# Design review: an antibody Fv against the bacterial addiction module toxin RelE

RelE sequence: MTWNLAFYQTPRGERPAAAFVEQLPEPARAEVAALLAALRERGNLLRPPHSKALGDGLFELRSVKHAVRVFYMFLPGQQIVLLDGIVKKRDDIPATVLRRIRLLQSEVMAANRKGGR

Starting Fv, numbered sequentially along each chain: VH: EVQLQESGPSLVKPSQTLSLTCSVTGDSITSNQWSWIRKFPGNKLEYMGYISYDGYTLYHPSLKSRISITRDTSKNQYYLQLNSVTTEDTATYYCASNNGVVWGAGTTVTVSS VL: DIVLTQSPATLSVTPGDSVSLSCRASQSIFFMLHWYQQKSHESPRLLIKYTKELESGIPSRFSGSGSGTDFTLSINSVETEDFGMYFCQQVLQWPLTFGGGTKLEIK

Backbone model:
């Protein structure tokens, strides 16, 4: 059961998650690319350690080996929106980062009903 | 084991609505994602849109104003409607499962006066 | 939309030759590329998912490689049943798009 990925795009045309993944060093970028393929194939069935629910419909895709986190959410119609990403050390996600990502999530939710991006 | 079969007219006049049916066997229409894909003369493929297992649809932006994909769970079928066709809509139309894992045989539709 | 450019448009070979078909993306699609085969009077058949993953039942003489923007489908020792059209498809983001195809034909 296949899902369609979309990268969140700001009104100015910027795509934070796509830019983040493209800038990763090659070993990390290759692992994240494999995880994106797995996310596309599994969707809401993707399990720990590769996925973690953060509450309120927000999820993180997890590269344990390279400490990469890519944040995503679901939309109707088997769609997954990739919001942003970070390279994380062994600590929790900074609260300021999480708040920024929740704002992106809210923008996607607001745009969704008109076929928004 | 999943099989898809397109049916509908082979000739449609410009400005009319093109209507096609895909009959699905070997799977329930509510258990998968079901797509319409067309191949133009010259071998260009276009992914027109799909209906997901939850009944929501996603359409190619260029077709959004005139395309509709629907389903009938009691008949295990899904449908394409394309309004206001022109000769540029002449193509072979395929139904497909799961973004192209399984394809129907295809049906050629000519739009001509 | 992400544009995929396939080359060459036509490739004429003798059975037993080894060949490579190119697909280039207008922007990085990581590994998110599929390959299809379509023989005359048949529907497309999925050969390879995610650059390298052969579908069940596809002969091992087919292989895929590449990443980012440059991708290759390779056929080692072409057999007579391999002649036909080959299409690449990006599956990174909607709308999903196809390349223009490469025709593999007998010399």
């Amino acid at each position: 059961m296949t899902w369609n990925l979309a990268f969140y795009q700001t009104p100015r045309g910027e795509r934070p998650a796509a830019a983040f993944v493209e800038q990763l060093p090659e070993p990390a970028r290759a692992e994240v690319a494999a995880l994106l393929a797995a996310l596309r194939e599994r969707g809401n069935l993707l399990r720990p350690p590769h996925s973690k629910a953060l509450g309120d419909g927000l999820f993180e895709l997890r590269s344990v080996k390279h400490a990469v986190r890519v944040f995503y959410m679901f939309l109707p119609g088997q769609q997954i929106v990739l919001l942003d990403g970070i390279v994380k050390k062994r600590d929790d996600i900074p609260a300021t980062v999480l708040r920024r990502i929740r704002l992106l999530q809210s923008e996607v939710m607001a745009a969704n009903r008109k076929g928004g991006r | 084991e999943v099989q898809l079969q397109e049916s509908g007219p082979s000739l449609v006049k410009p400005s009319q609505t093109l209507s096609l049916t895909c009959s699905v066997t070997g799977d329930s229409i509510t258990s998968n994602q079901w797509s319409w894909i067309r191949k133009f003369p010259g071998n260009k493929l276009e992914y027109m849109g799909y209906i997901s297992y939850d009944g929501y649809t996603l359409y190619h932006p260029s077709l959004k104003s005139r395309i509709s994909i629907t389903r009938d769970t009691s008949k295990n079928q899904y449908y394409l409607q394309l309004n206001s066709v022109t000769t540029e809509d002449t193509a072979t139309y395929y139904c497909a499962s799961n973004n192209g894992v399984v394809w129907g045989a295809g049906t050629t539709v000519t739009v001509s006066s | 939309d992400i544009v995929l450019t396939q080359s060459p448009a036509t490739l004429s070979v003798t059975p037993g030759d080894s060949v490579s078909l190119s697909c280039r993306a207008s922007q990085s699609i990581f590994f998110m590329l599929h390959w299809y085969q379509q023989k005359s009077h048949e529907s497309p058949r999925l050969l390879i998912k995610y650059t390298k993953e052969l579908e069940s039942g596809i002969p091992s003489r087919f292989s895929g490689s590449g990443s980012g923007t440059d991708f290759t489908l390779s056929i080692n020792s072409v057999e007579t049943e391999d002649f036909g059209m080959y299409f690449c498809q990006q599956v990174l983001q909607w709308p999903l798009t196809f390349g223009g195809g490469t025709k593999l034909e007998i010399k």

All structures, and all gains or losses in binding, are computed rather than measured.

## The first CDR loops and the target's N-terminal region

The first candidate pairs heavy-chain D54A with light-chain F30T, and predicted binding worsens sharply. Heavy-chain D54 only grazes target G77, whereas light-chain F30 lies against target V21, E22, R29 and L36. Losing that ring is the likelier cause, but the swaps are not separated and the variant cannot be placed reliably.

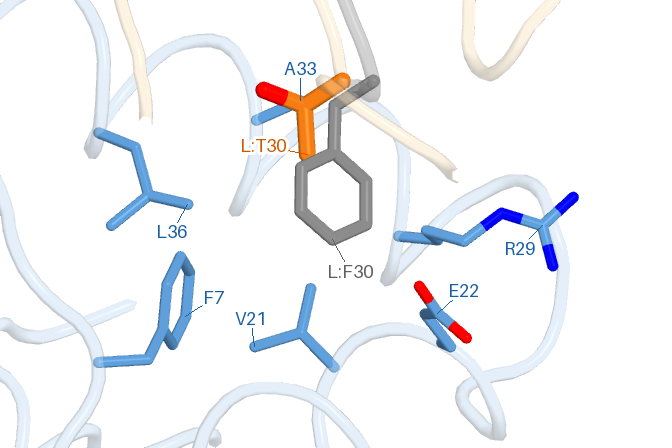
Light-chain F30T is overlaid on the earlier pose, old side chain gray and new orange, with target F7, V21, E22, R29, A33 and L36 in blue. Each close-up shows one of several predicted models, with close polar atoms joined by dashes; some don't hold up in repeat predictions, and the text doesn't count them.

The modelled grip of the heavy-chain Q33K variant loosens greatly. The glutamine hydrogen-bonds to the backbone of target T2 and rests against target Q78. No dependable structure emerges for lysine, whose length and charge may suit this site poorly.

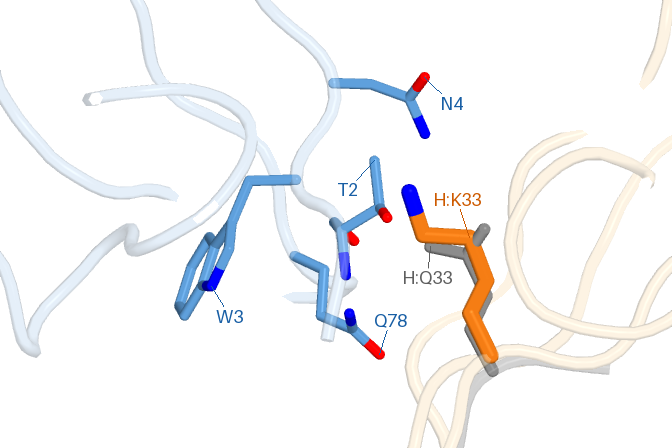
Heavy-chain Q33K is overlaid on the earlier pose beside target T2, W3, N4 and Q78.

Light-chain S28F, F30Y and V91P together make predicted binding much weaker. Beforehand, S28 skims target E22, F30 covers the neighbouring patch, and V91 meets target R40, hydrogen-bonding to it through the valine backbone. Proline could distort that backbone, or the larger side chains could crowd the site, but the new pose is too uncertain to tell.

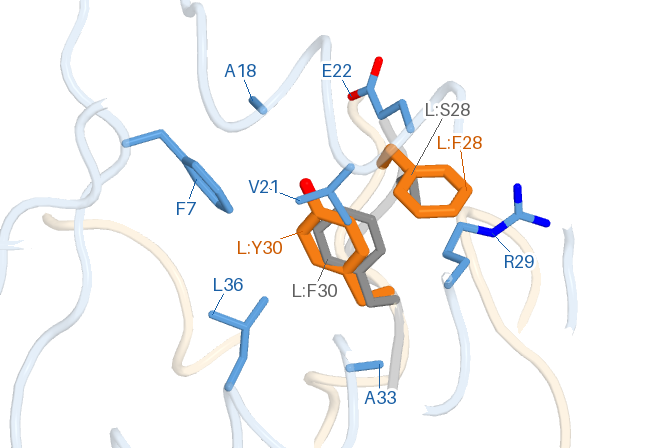
Light-chain F30Y and S28F appear with target F7, A18, V21, E22, R29, A33 and L36.

## The second CDR loops around target E41 and Q78

Under heavy-chain Y53P and light-chain Y50F, computed binding is severely impaired. Proline still touches target M1 and Q78 but loses the backbone hydrogen bond to Q78. Phenylalanine stays against target A37 and E41 but, lacking a hydroxyl, gives up the hydrogen bonds to R40 and E41. Bonds to target T2 and R15 also disappear, and a new backbone bond between light-chain W94 and target L5 apparently cannot compensate.

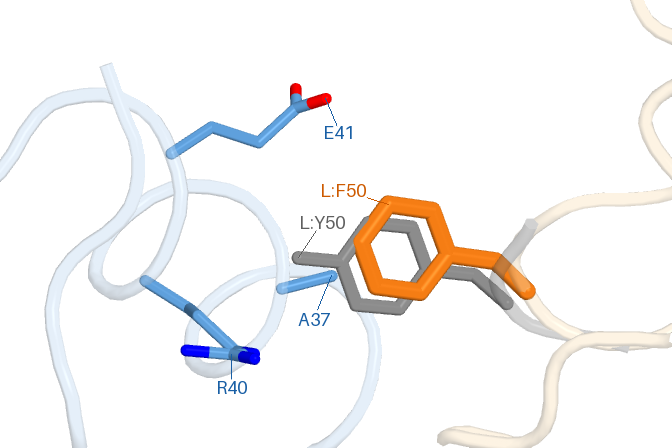
Light-chain Y50F appears with target A37, R40 and E41.

With heavy-chain S52A, predicted binding improves. Alanine sits against target G77 and Q78 just as serine does, and neighbouring heavy-chain Y53 now reaches target W3. The serine hydroxyl seems unnecessary, and removing it may let the loop settle more snugly. This candidate replaces the starting Fv as the working design.

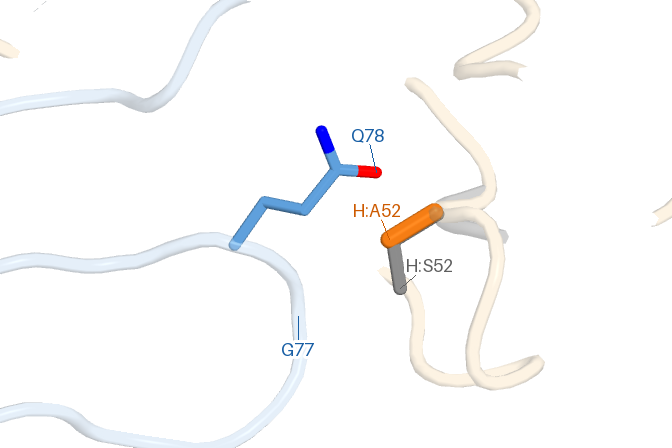
Heavy-chain S52A appears with target G77 and Q78.

The expected grip of the variant with heavy-chain Q33K and Y53N slackens greatly. The Fv adopts a different pose, in which lysine forms a salt bridge with target E41 instead of meeting T2 and Q78. Asparagine finds no lasting partner to replace target M1, W3 and Q78. A new charge pair is apparently a poor trade for the original arrangement.

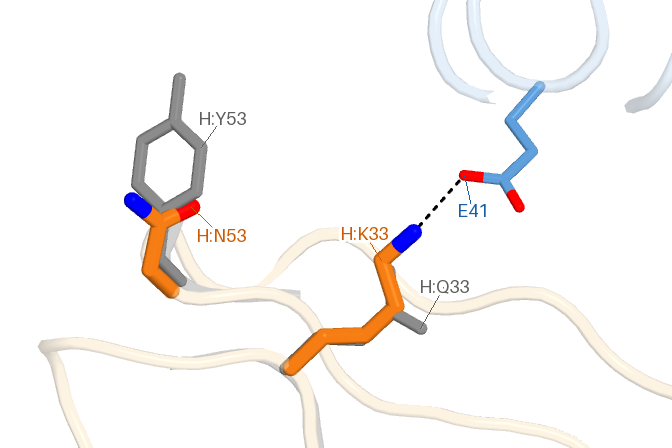
Heavy-chain Y53N and Q33K appear with target E41, the old binder overlaid on the new pose.

Heavy-chain Y53F makes predicted binding essentially no different. Phenylalanine keeps the contacts with target M1, W3 and Q78, along with the backbone hydrogen bond to Q78, so the tyrosine hydroxyl looks dispensable here. The working design keeps tyrosine.

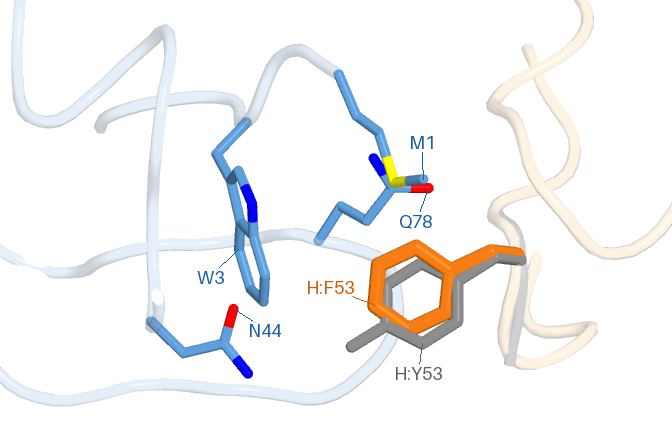
Heavy-chain Y53F appears with target M1, W3, N44 and Q78.

## The target's N-terminus and the helix around A37

Modelled binding under heavy-chain N98W with light-chain S28H and W94L is badly impaired. In the working design, heavy-chain N98 touches target M1 and hydrogen-bonds to T2, light-chain S28 bonds to target E22, and light-chain W94 brushes target N4 and L5. A bulky tryptophan may disrupt the polar fit at T2, although no trustworthy structure supports blaming one swap.

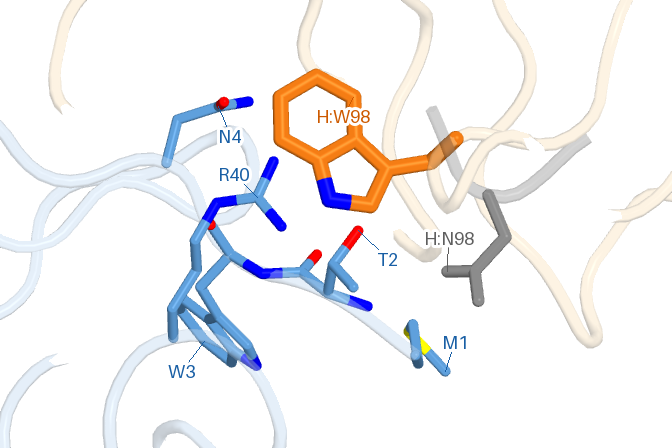
Heavy-chain N98W is overlaid on the earlier pose beside target M1, T2, W3, N4 and R40.

When heavy-chain L58F joins light-chain Y50W and L96H, predicted binding falls steeply. Heavy-chain L58 had rested on target Q79, and light-chain L96 had lain at the edge of target N4 and R40. All the replacements are bulkier, and tryptophan probably cannot reproduce the tyrosine's bonds to target R40 and E41. The variant's own contacts remain unresolved.

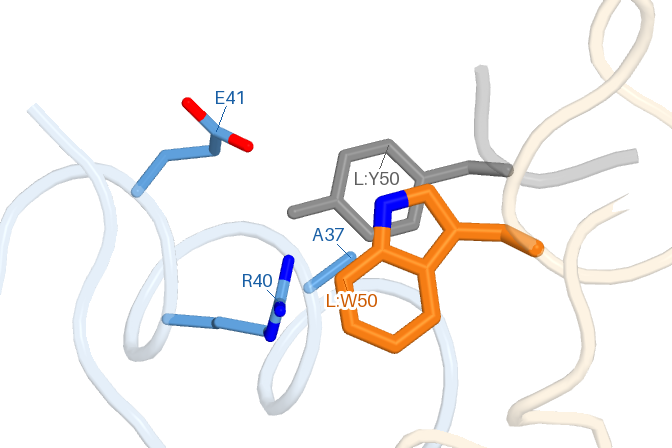
Light-chain Y50W appears with target A37, R40 and E41.

The computed hold of the light-chain F31S variant loosens drastically. Phenylalanine covers target A30 and A33, and with serine the complex has no well-defined arrangement. Because this swap stands alone, it suggests that the alanine surface needs nonpolar cover that a small polar side chain cannot supply.

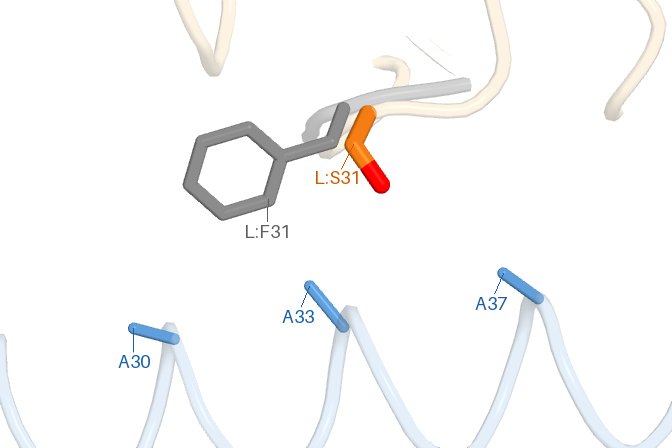
Light-chain F31S is overlaid on the earlier pose beside target A30, A33 and A37.

Light-chain F31W, Y50R and L96G make expected binding far weaker. They replace the rings lying along target A30, A33, A37, R40 and E41, and remove a peripheral leucine. Arginine might pair with target E41 but could also be repelled by R40; without a credible pose, the cause stays open.

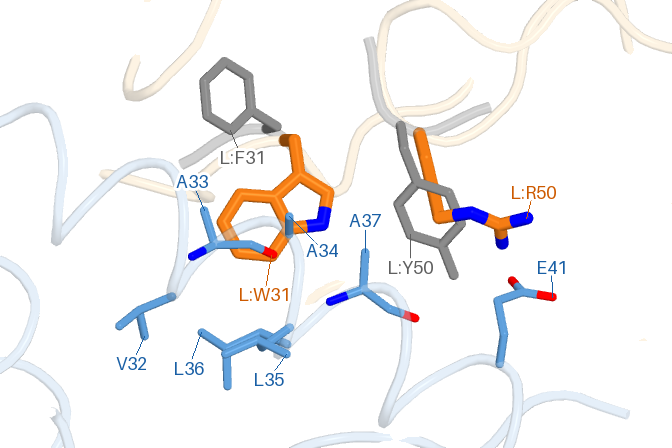
Light-chain Y50R and F31W are overlaid on the earlier pose beside target V32 through A37 and E41.

Under heavy-chain S31W, predicted binding is greatly reduced. Serine makes only glancing contact with target M1, and the tryptophan variant has no reliable placement. The contacts do not explain the loss, though there may be too little room for a large ring.

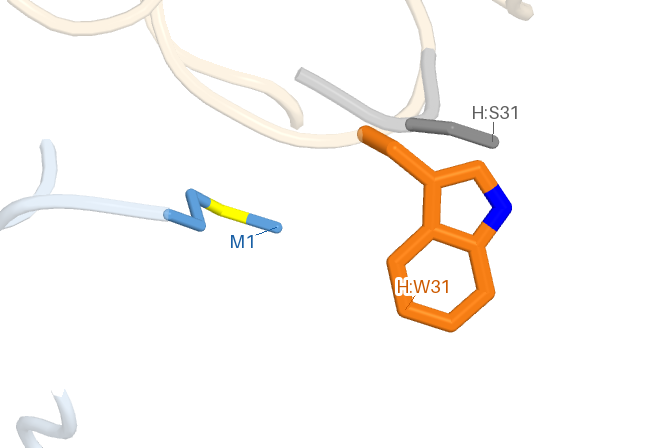
Heavy-chain S31W is overlaid on the earlier pose beside target M1.

## The third CDR loops and their neighbours

For heavy-chain Y53N combined with light-chain F31I and W94F, computed binding improves. Asparagine loses target W3 but retains M1, Q78 and the backbone bond to Q78, so a ring is not essential there. Isoleucine leaves target A30 while keeping nonpolar cover on A33, and phenylalanine only grazes target L5. Heavy-chain L58 also leaves target Q79, and heavy-chain N99 loses a bond to target T2. These thinner contacts do not account for the gain, and no single swap can be credited. All three enter the working design.

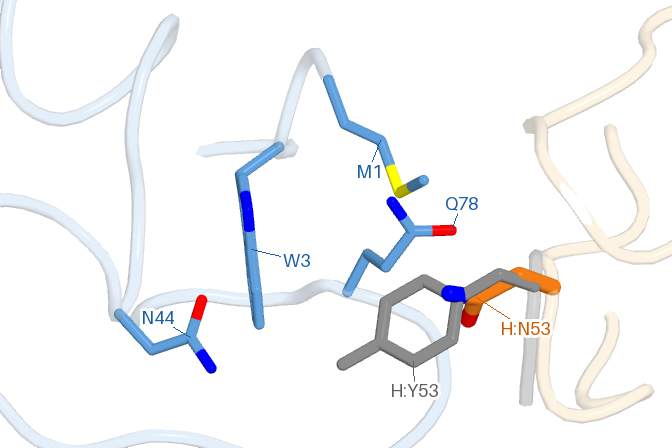
Heavy-chain Y53N appears with target M1, W3, N44 and Q78.

The predicted grip of the variant with heavy-chain N98D and light-chain Q93V tightens. Heavy-chain N98 by now only skims target N4, whereas aspartate nestles against target T2 and hydrogen-bonds to its backbone and side chain. Valine trades the glutamine's bond to target R15 for nonpolar contact with F7. Either the strong hydrogen-bond acceptor or the added cover on the ring could be responsible, and both swaps are carried forward.

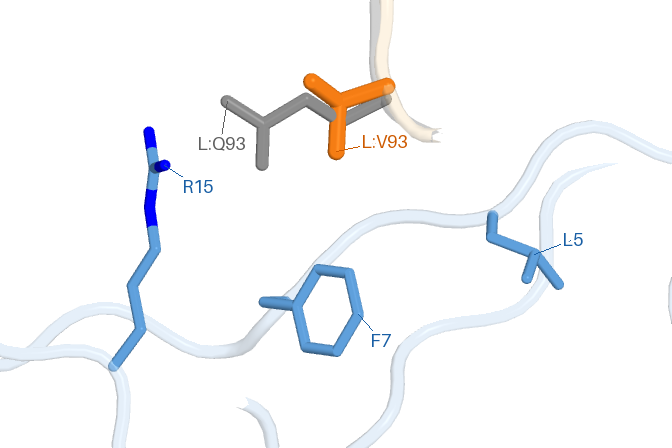
Light-chain Q93V appears with target L5, F7 and R15.

Light-chain F30P and L92P make modelled binding much weaker. Position 30 shifts from target V21, E22 and L36 to F7, A18 and V21, while position 92 stays on target F7. Elsewhere, heavy-chain N99 and light-chain M32 let go of target R40, and heavy-chain Q33 leaves target Q78. The prolines may reshape their loops at a cost that new contacts with target L5 and R117 do not repay. Neither swap is kept.

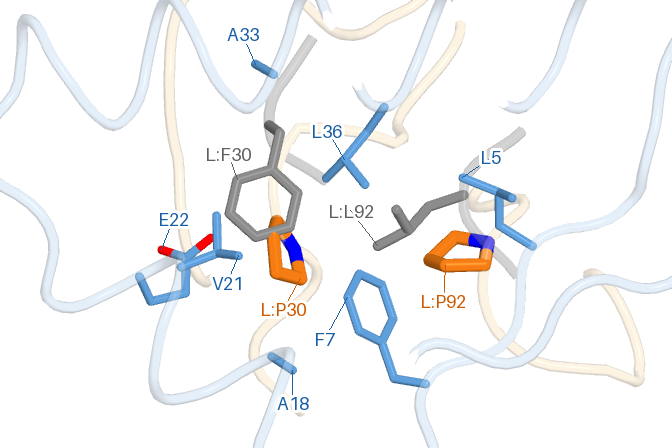
Light-chain F30P and L92P appear with target L5, F7, A18, V21, E22, A33 and L36.

## The whole interface

The best design overall carries heavy-chain S52A, Y53N and N98D with light-chain F31I, Q93V and W94F. It is predicted to bind far better than the starting Fv, and its interface is modelled with confidence.

Its sequence: VH: EVQLQESGPSLVKPSQTLSLTCSVTGDSITSNQWSWIRKFPGNKLEYMGYIANDGYTLYHPSLKSRISITRDTSKNQYYLQLNSVTTEDTATYYCASDNGVVWGAGTTVTVSS VL: DIVLTQSPATLSVTPGDSVSLSCRASQSIFIMLHWYQQKSHESPRLLIKYTKELESGIPSRFSGSGSGTDFTLSINSVETEDFGMYFCQQVLVFPLTFGGGTKLEIK

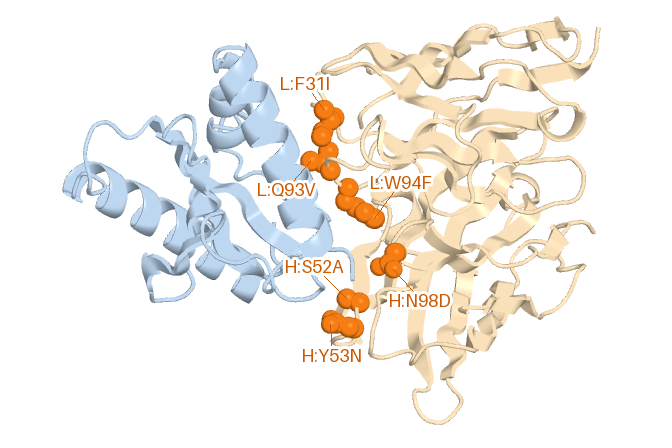
The final complex shows the target in pale blue and the binder in pale orange, with side chains that differ from the start as orange spheres.

On the heavy chain, the predictions favor compact polar groups facing the target's N-terminus: Q33 and D98 hydrogen-bond to target T2. Heavy-chain Y50 bridges target N4 and G77. Beside target G77 and Q78, they favor alanine at heavy-chain 52 and a residue at 53 that keeps its backbone bond, as tyrosine, phenylalanine and asparagine all can.

On the light chain, they favor nonpolar cover, with F30 on target V21 and L36, isoleucine or phenylalanine at 31 on target A33, and L92 and V93 on target F7. Target R40 and E41 call for polar partners, supplied by light-chain Y50, K49 and the V91 backbone, together with heavy-chain N99.

The clearest swaps to avoid are heavy-chain Q33K, heavy-chain S31W and light-chain F31S, each predicted to be very costly alone. Prolines in the contact loops and replacements of light-chain Y50 are also disfavored, though that evidence comes only from combined swaps.